The antibody sits against one edge of a small target domain, covering a lysine-rich strand near the start of the chain and two helices beside it. The target is a DUF1805 domain-containing protein from unclassified Candidatus Omnitrophota. Nobody measured binding here: the structures, contacts and outcomes all came from a structure prediction model.

Target sequence: MVLEHKMLKVGSKTVEAICFKIGAKNLIAIRGRRGYVMCGYLDIKTADKFNEAAVIVSGVSTISGMIKGRVFNLSSEAKKLGIYKNQPIRDVLKIIA

Starting antibody Fv, heavy and light chains: VH: EVQLQQSGAELVKPGASVKLSCTASGFSDGLHQIHWVKQRPEKGLEWIGRINTLFDEIKYDPKFQDKATITADTSSNTAYLQLSSLTSEDTAVYYCAGEKNFHLAYWGQGTTLTVSS VL: DIQMTQSPASLSASVGETVTITCRASGNIDNKLAWYQQKQGKSPQLLVYNANNLADGVPSRFSGSGSGTQYSLKINSLQPEDFGSYYCQHSKDFPWTFGGGTKLEIK

Computed backbone of the complex, before any changes:
Amino acid sequence: MVLEHKMLKVGSKTVEAICFKIGAKNLIAIRGRRGYVMCGYLDIKTADKFNEAAVIVSGVSTISGMIKGRVFNLSSEAKKLGIYKNQPIRDVLKIIA
Amino acid sequence: EVQLQQSGAELVKPGASVKLSCTASGFSDGLHQIHWVKQRPEKGLEWIGRINTLFDEIKYDPKFQDKATITADTSSNTAYLQLSSLTSEDTAVYYCAGEKNFHLAYWGQGTTLTVSS
Amino acid sequence: DIQMTQSPASLSASVGETVTITCRASGNIDNKLAWYQQKQGKSPQLLVYNANNLADGVPSRFSGSGSGTQYSLKINSLQPEDFGSYYCQHSKDFPWTFGGGTKLEIK
């Protein structure tokens, strides 16, 4: 399957996840109401330019792998939400949902 | 092709325990939200509970809280339903079901449990 | 806990007829409702999700509708393979309760 799309319940709220097989690595993203988590293709400088709460997880190949991962890097707006490096993505999803 | 394959029929005595299994195959990222559903003879469907292995969360319908224990082994893509202190009221078909977008999109073939003295 | 009241409990109809099955929720479920078909001796199968979206492979003679607390499944031009039991289920909050079911029989 080239594109995987899921809705995930986080507490009483919902996030939306995709995994797109685009080349050697998968493009993976999970978006919520307040921000998003993305694979290593994300440029933090671009996220900061647009004032977006963005979080990077590196070295993941699946949506489940991303959810079980930890924050590799993050934008300024993500820091304002209380997100920090090495934080479990499961906790990030509760913040951005 | 996705499948949920359940363990075979069980005939057990009252007071015993049983552990039913449900193995998922064909899912590219595995199956991480697995539900258990009970159907007694000539009765409707009853939701027992759900395990969510992405968040290590288990939820039960309160009426099954002291009867059922749901576990999973993610390395084998297998979920389990353990039923304890069996009585005739536990005689039923038990289904496992896989969640997609908050609905039960995938169903196992069911396991018939008969509790008989 | 949200309770689902499904009606009718049983229904007899002829091939070619149109039937409607309803579910009422005891609280707003915000279109988080699914319909399942269960043929005799078989597992349930998803027909409709999010109140009005057909699952893959489901014939267009099936349709779901409703909002808030009131939902319906409509089957146009009944075919022999449509006879069996039908269940609604909400997924708004745990527990994900089912309706009591509707047995659809050939007249």

Residues are numbered sequentially along each chain shown. The strand face of the target ran from Glu4 to Val10, with Thr14 nearby. Its charge was mostly positive, from Lys6 and Lys9, with Glu4 as the acidic exception. The helical side offered Ser64, Ile67 and Lys68, then Arg90 and Leu93, while Thr62 lay in a loop.

In the starting model, heavy Asp29 hydrogen-bonded to target Thr62 and Ser64 and formed a salt bridge with Lys6, though it also lay near the like-charged Glu4. Heavy Leu54 and Phe55 covered the greasy helical patch around Ile67 and Leu93, and heavy Asp56 paired with Arg90. Heavy Asn101 and Phe102 lay along the strand. Light Ser91 and Lys92 each gave a backbone hydrogen bond to Lys9. This was the first incumbent.

## Candidate 1: heavy position 100

The mutation was tyrosine in place of heavy Lys100, in CDR-H3. The lysine had no steady contact with the target.

The candidate was neither a better nor a poorer predicted binder, so the incumbent stayed. Tyr100 did gain a modelled hydrogen bond from its side chain to the backbone of target His5. The contacts don't show why this brought no net benefit.

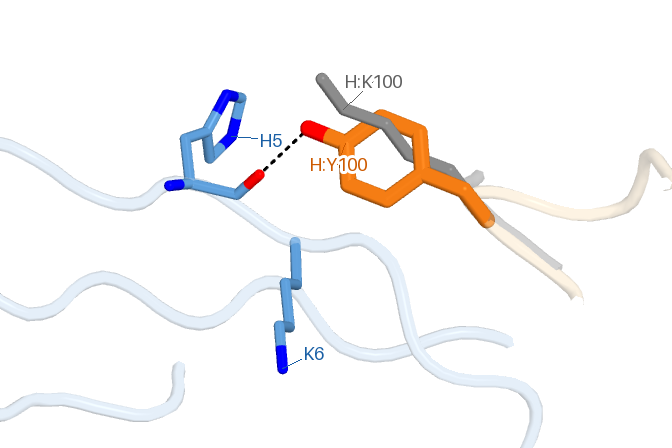
Tyrosine in place of heavy Lys100, with the old side chain in gray, the new one in orange, and target His5 and Lys6 in blue. Each close-up shows one of several predicted models, with close polar atoms joined by dashes; some don't hold up in repeat predictions, and the text doesn't count them.

## Candidate 2: heavy position 52

Aspartate replaced heavy Asn52, in CDR-H2. The asparagine made no steady contact with the target.

This was a better predicted binder than the incumbent and took its place. Asp52 itself came only marginally into contact with target Lys9. Elsewhere, heavy Phe55 now also lay against Val10, and light Phe94 against Lys9. The likely reason is charge: an acidic side chain suits the neighbourhood of a lysine better than a neutral one.

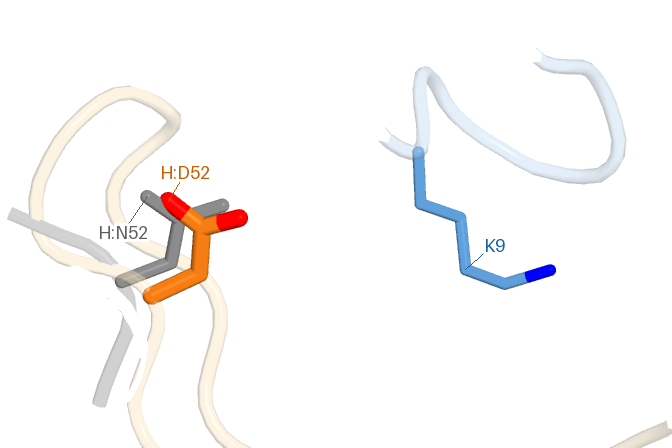
Aspartate in place of heavy Asn52, near target Lys9.

## Candidate 3: two heavy and two light positions

Four mutations came together on the Asp52 incumbent: tyrosine in place of heavy Lys100, leucine in place of heavy Phe102, glutamate in place of light Lys32 and asparagine in place of light Phe94. Lys100 and Lys32 had no steady contacts. Phe102 covered target Met7, Leu8, Lys9 and Thr14, and Phe94 rested on Lys9.

The set was a better predicted binder, and all four mutations were carried forward. Leu102 kept all four of the phenylalanine's contacts. Tyr100 hydrogen-bonded to the backbone of His5 and lay against Lys6, while Glu32 formed a salt bridge with Lys9. Asn94 had no steady contact, and heavy Asp29 lost its salt bridge with Lys6. Exchanging a positive for a negative charge at light position 32 plausibly helped beside Lys9, but the set does not show how much each mutation contributed.

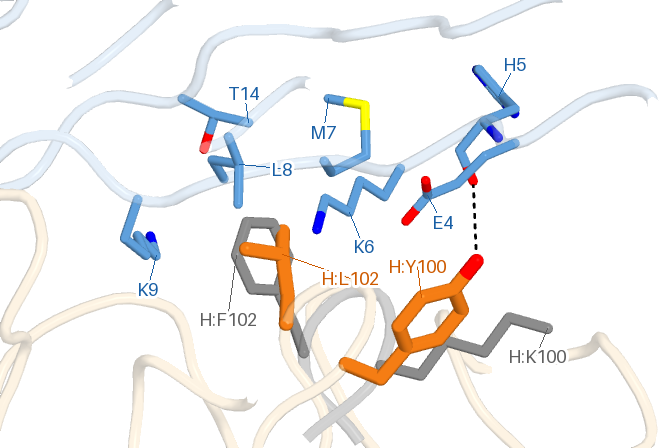
Leucine in place of heavy Phe102 and tyrosine in place of heavy Lys100, with target residues from Glu4 to Lys9 and Thr14.

## Candidate 4: two heavy and two light positions

Glutamine replaced heavy Asn101, phenylalanine replaced heavy Leu102, leucine replaced light Ser91 and aspartate replaced light Lys92. In the incumbent, Asn101 touched target Lys6 and hydrogen-bonded to the backbone of Met7. Leu102 covered Met7, Leu8, Lys9 and Thr14, and both light residues held Lys9 through backbone hydrogen bonds.

The candidate was a far poorer predicted binder, and the incumbent stayed. Many contacts nonetheless looked sound: Gln101 reached the backbones of His5 and Met7, Phe102 covered the same four residues, and Asp92 formed a salt bridge with Lys9. Against that, Leu91 had only slight contact with Lys9, and light Glu32 lost its salt bridge there. Two acidic residues may have competed for one lysine, though the drop can't be pinned on any single mutation.

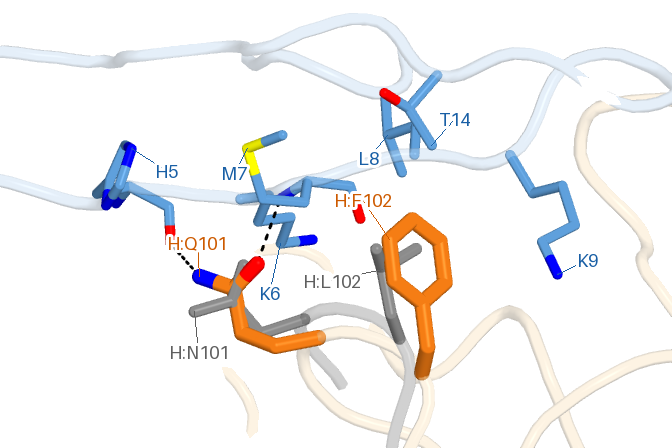
Phenylalanine in place of heavy Leu102 and glutamine in place of heavy Asn101, with target His5 to Lys9 and Thr14.

## Candidate 5: heavy position 29

Tyrosine replaced heavy Asp29, in CDR-H1. The aspartate hydrogen-bonded to target Thr62 and Ser64, including the backbone of Ser64, despite sitting near Glu4.

Alone, this mutation made a far poorer predicted binder, and the incumbent was kept. Tyr29 rested on Met1 and Glu4 instead, leaving Thr62 and Ser64. Heavy His32 lost Ser64, Leu54 lost Lys68, and Tyr100 lost its hydrogen bond to His5. A bulky, uncharged ring probably could not replace the small acidic side chain in this polar spot.

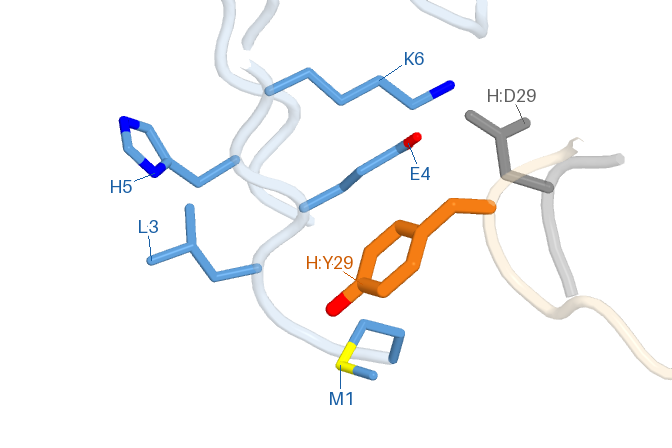
Tyrosine in place of heavy Asp29, with the old binder laid onto the new pose and target Met1 and Leu3 to Lys6 drawn.

## Candidate 6: three heavy positions and one light

The mutations were lysine in place of heavy Asp29, glutamate in place of heavy Asp56, glutamine in place of heavy Asn101 and arginine in place of light Lys92. Asp29 held target Thr62 and Ser64, while Asp56 had only marginal contact with Arg90. Asn101 touched Lys6 and the backbone of Met7, and Lys92 gave its backbone hydrogen bond to Lys9.

This was a far poorer predicted binder, and the incumbent stood. The model did not settle on a trustworthy placement, so no new contacts can be read. Reversing the charge at heavy position 29, close to target Lys6, may have contributed, but the four mutations were not separated.

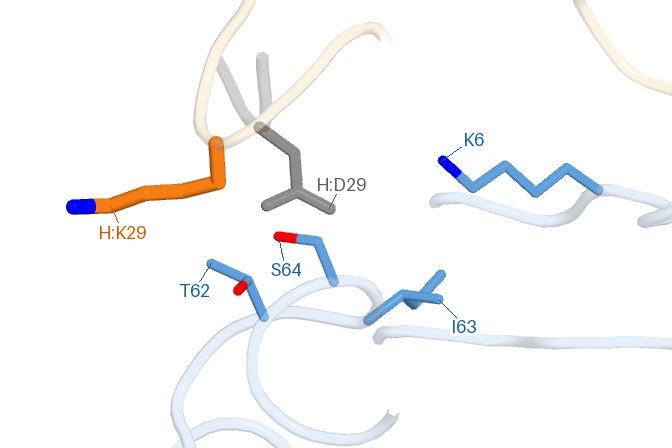
Lysine in place of heavy Asp29, with the variant laid onto the earlier design's pose near target Lys6 and Thr62 to Ser64.

## Candidate 7: two heavy and two light positions

Phenylalanine replaced heavy Asn101, heavy Leu102 and light Lys92, and glutamine replaced light Glu32. The old residues comprised Asn101 on target Lys6 and Met7, Leu102 along the strand, Lys92 with its backbone bond to Lys9, and Glu32 in a salt bridge with that same lysine.

The result was again a far poorer predicted binder, with no change to the incumbent. The predicted pose was too uncertain to assign contacts. Glutamine is neutral and could not have kept the charge pairing with Lys9, which may be part of the cause. The three added aromatic rings can't be judged separately here.

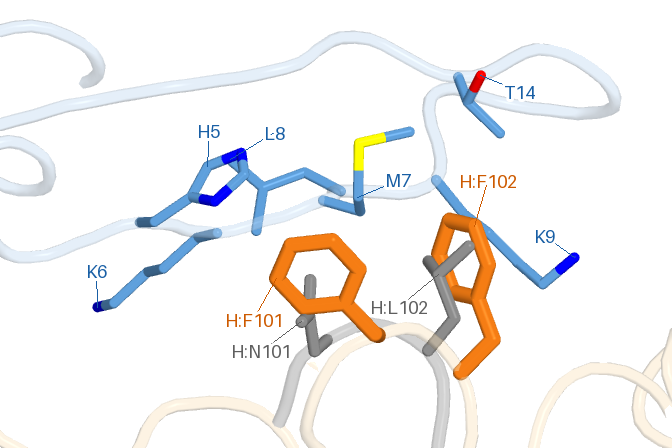
Phenylalanine in place of heavy Leu102 and heavy Asn101, with target His5 to Lys9 and Thr14.

## Candidate 8: light position 91

Lysine replaced light Ser91, in CDR-L3. The serine's contribution was a backbone hydrogen bond to target Lys9.

The candidate was a poorer predicted binder, so the incumbent held. Lys91 was left with slight contact to Lys9, light Lys92 lost its own backbone bond there, and heavy Tyr100 came away from Lys6. New salt bridges from heavy Asp29 to Lys6 and heavy Asp56 to Arg90 did not make up the difference. Repulsion between two lysines is the likely reason.

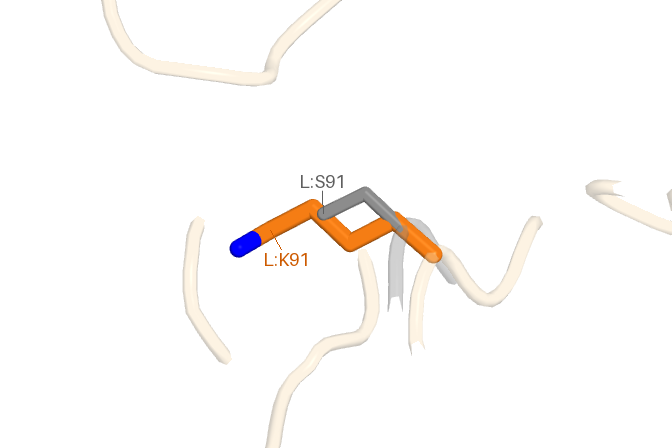
Lysine in place of light Ser91, with no target residue close enough to be drawn.

## Candidate 9: heavy position 101

Glycine replaced heavy Asn101, in CDR-H3. The asparagine lay against target Lys6 and hydrogen-bonded through its side chain to the backbone of Met7.

This was a better predicted binder and became the incumbent. Gly101 kept only slight contact with Lys6 and Met7. Heavy Tyr100 gained contact with Glu4 while losing its bond to the His5 backbone, and heavy Asp29 added a backbone hydrogen bond to Ser64. Removing the side chain may have relieved crowding and let its neighbours settle better.

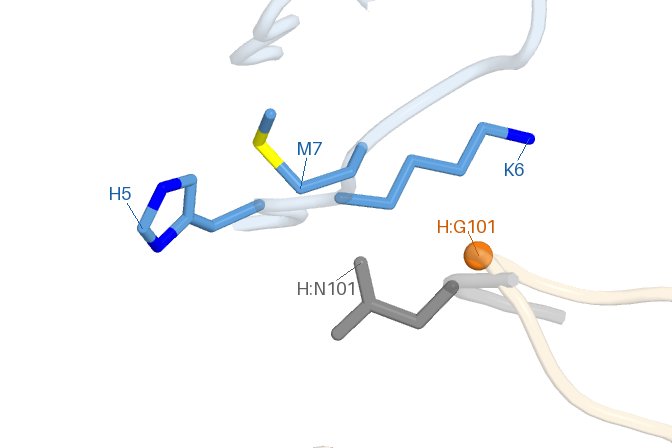
Glycine in place of heavy Asn101, with target His5, Lys6 and Met7.

## Candidate 10: four heavy positions

On the Gly101 incumbent, glutamate replaced heavy Asp29, lysine replaced heavy Arg50, leucine replaced heavy Phe55 and tryptophan replaced heavy Tyr100. Asp29 was bonded to target Thr62 and Ser64, and Arg50 had marginal contact with Lys9. Phe55 covered Val10, Ile67, Arg90 and Leu93, while Tyr100 hydrogen-bonded to Glu4 and also touched Lys6.

The set was a far poorer predicted binder and was not carried forward. No reliable pose emerged to show what replaced those contacts. Leucine offers less surface than phenylalanine for the helical patch, a possible factor, but the blame can't be divided among the four.

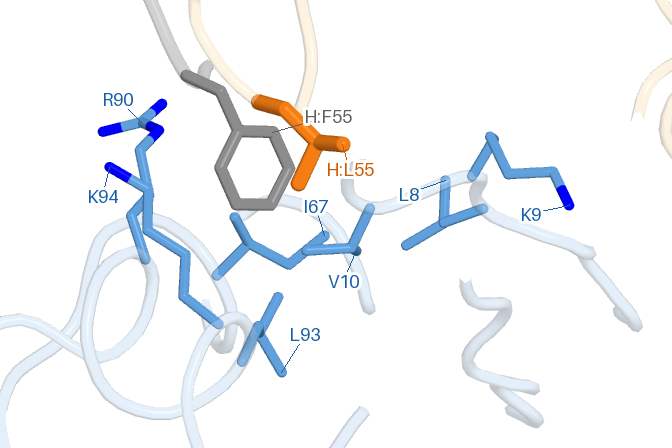
Leucine in place of heavy Phe55, with target Leu8 to Val10, Ile67, Arg90, Leu93 and Lys94.

## Candidate 11: light position 91

Aspartate replaced light Ser91, whose backbone hydrogen-bonded to target Lys9.

The mutation gave a far poorer predicted binder, and the incumbent remained. Asp91 kept the backbone bond to Lys9, and heavy Asp56 gained a salt bridge with Arg90. Heavy Tyr100, however, lost its contacts with Glu4 and Lys6, and heavy Asp29 lost its backbone bond to Ser64. These changes don't fully explain so large a fall, especially as an acidic residue near a lysine might have been expected to help.

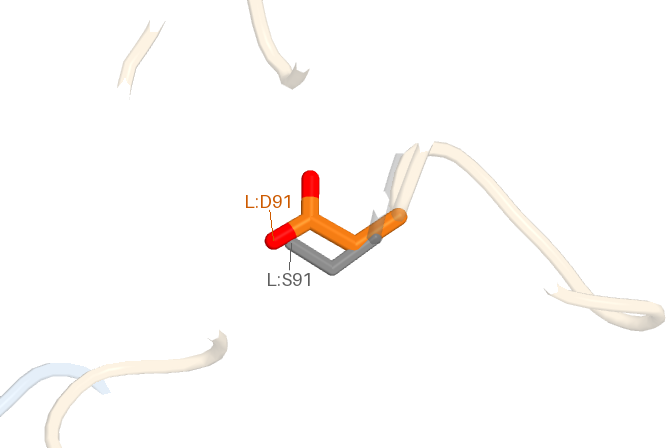
Aspartate in place of light Ser91, with no target residue close enough to be drawn.

## Candidate 12: heavy position 102

Phenylalanine replaced heavy Leu102, the only mutation this time. The leucine covered target Met7, Leu8, Lys9 and Thr14.

It was a far poorer predicted binder than the incumbent, which stayed. The model gave no dependable placement for the new ring. Phenylalanine had occupied this position in the starting design, so the penalty probably depends on the residues now around it, where a larger side chain may fit less well.

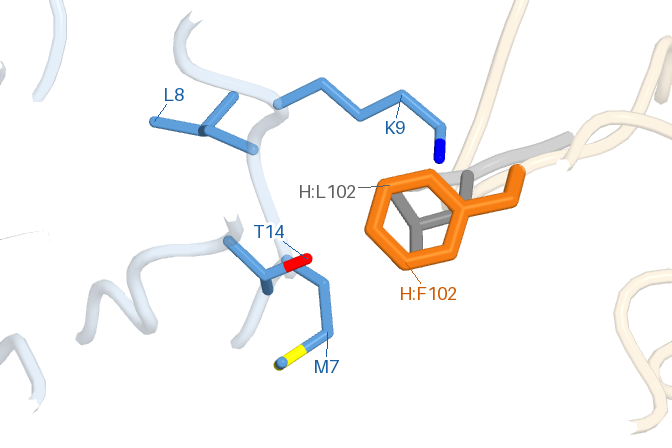
Phenylalanine in place of heavy Leu102, with target Met7, Leu8, Lys9 and Thr14.

## Candidate 13: heavy position 102

Isoleucine replaced the same heavy Leu102, with its contacts to target Met7, Leu8, Lys9 and Thr14.

As a predicted binder the candidate was level with the incumbent, which was retained. Ile102 still covered Met7, Leu8 and Lys9 but lost Thr14. The two side chains are equally greasy and similar in size, which probably explains the small effect.

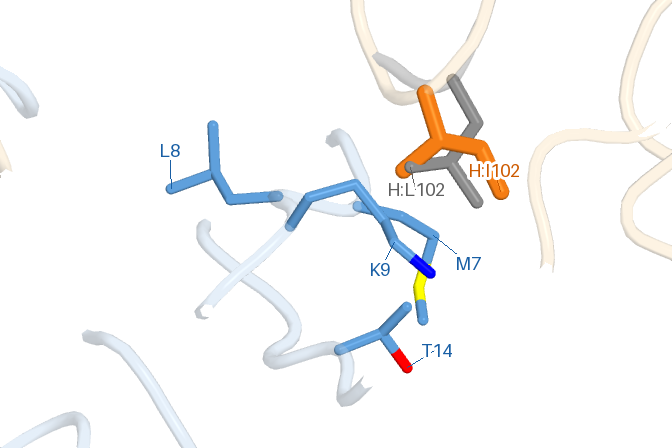
Isoleucine in place of heavy Leu102, with target Met7, Leu8, Lys9 and Thr14.

## Candidate 14: heavy position 100

Tryptophan replaced heavy Tyr100, which hydrogen-bonded to target Glu4 and lay against Glu4 and Lys6.

This was a poorer predicted binder, and the incumbent kept its place. Trp100 still touched Glu4 and Lys6, but the hydrogen bond to Glu4 was gone, as was heavy Asp29's backbone bond to Ser64. The larger, less polar ring system probably could not replace tyrosine's mix of ring and hydroxyl.

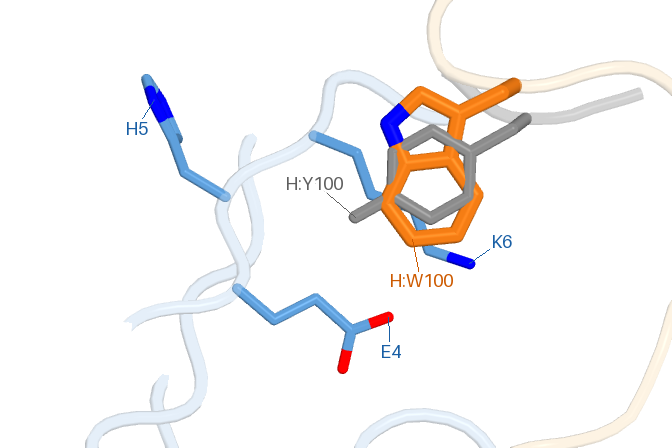
Tryptophan in place of heavy Tyr100, with target Glu4, His5 and Lys6.

## Candidate 15: heavy position 52

Tyrosine replaced heavy Asp52, the acidic residue in marginal contact with target Lys9.

The candidate was a far poorer predicted binder and was dropped. Tyr52 made fuller contact with Lys9, yet heavy Asp29 lost its hydrogen bonds with the Ser64 backbone and heavy Leu54 lost its backbone bond to Arg90. Losing the negative charge near Lys9, and adding bulk, probably outweighed the extra contact.

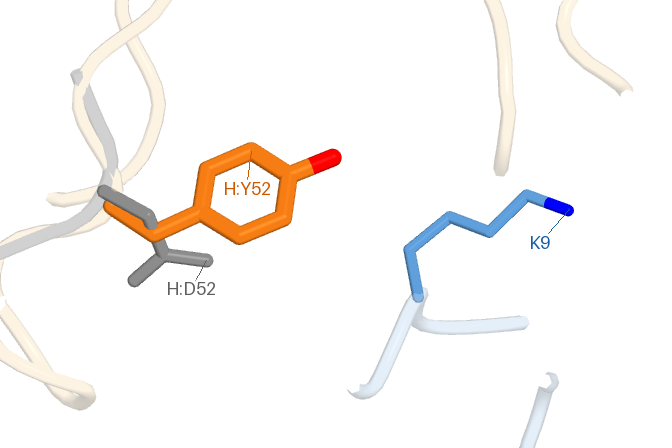
Tyrosine in place of heavy Asp52, with target Lys9.

## Candidate 16: heavy position 54

Glutamine replaced heavy Leu54, in CDR-H2. The leucine covered target Ser64, Ile67 and Lys68, and its backbone hydrogen-bonded to Arg90.

The mutation made a far poorer predicted binder, and the incumbent stood. The new pose was too uncertain to yield contacts. A polar side chain is probably a weak substitute for a greasy one over Ile67.

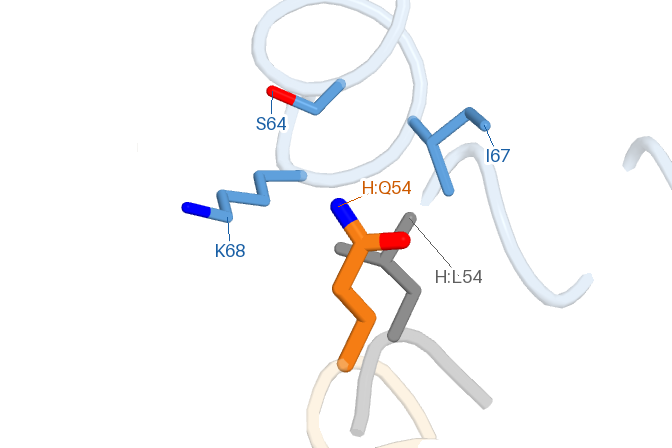
Glutamine in place of heavy Leu54, with the variant laid onto the earlier design's pose near target Ser64, Ile67 and Lys68.

## The final incumbent

The best design was the one from candidate 9. It carried heavy Asp52, Tyr100, Gly101 and Leu102, with light Glu32 and Asn94, and was a far better predicted binder than the starting antibody.

Final antibody Fv, heavy and light chains: VH: EVQLQQSGAELVKPGASVKLSCTASGFSDGLHQIHWVKQRPEKGLEWIGRIDTLFDEIKYDPKFQDKATITADTSSNTAYLQLSSLTSEDTAVYYCAGEYGLHLAYWGQGTTLTVSS VL: DIQMTQSPASLSASVGETVTITCRASGNIDNELAWYQQKQGKSPQLLVYNANNLADGVPSRFSGSGSGTQYSLKINSLQPEDFGSYYCQHSKDNPWTFGGGTKLEIK

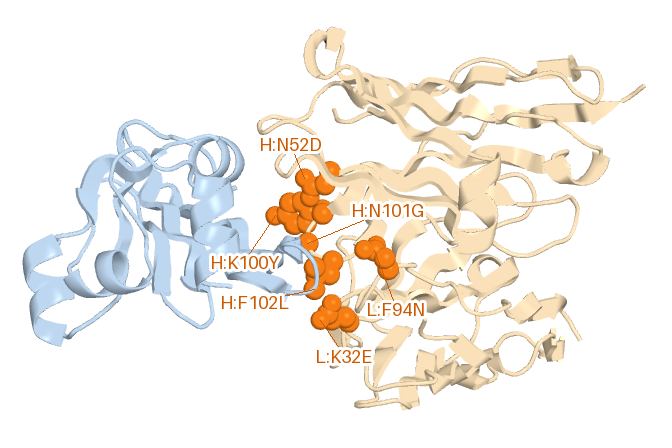
The whole final complex, with the target in pale blue, the binder in pale orange, and side chains that differ from the start shown as orange spheres.

## What this target wants from a binder

The predictions favored a small acidic residue at heavy position 29, where aspartate held target Thr62 and Ser64. Tyrosine alone was far poorer there; lysine and glutamate were tried only within failed sets. Over the helical patch they favored greasy side chains. Leucine at heavy position 54 clearly outranked glutamine, while Phe55 made broad contacts but was never tested alone.

Along the strand, they favored tyrosine at heavy position 100 over tryptophan, although its gain over the original lysine was never isolated. Glycine was favored over asparagine at 101, and a mid-sized greasy residue, leucine or isoleucine, at 102. Phenylalanine at 102 was best avoided in the final setting.

Around Lys9, the predictions favored aspartate at heavy position 52 over asparagine or tyrosine. They were consistent with glutamate at light position 32, though only grouped mutations tested it. Negative charge was not welcome everywhere: at light position 91, serine outranked both aspartate and lysine. Light Lys92 changed only in failed sets, so its own importance remains open, as does that of Asn94. The broad advice is to match charge near the lysines, keep the helical patch greasy, and avoid bulk where a small residue already fits.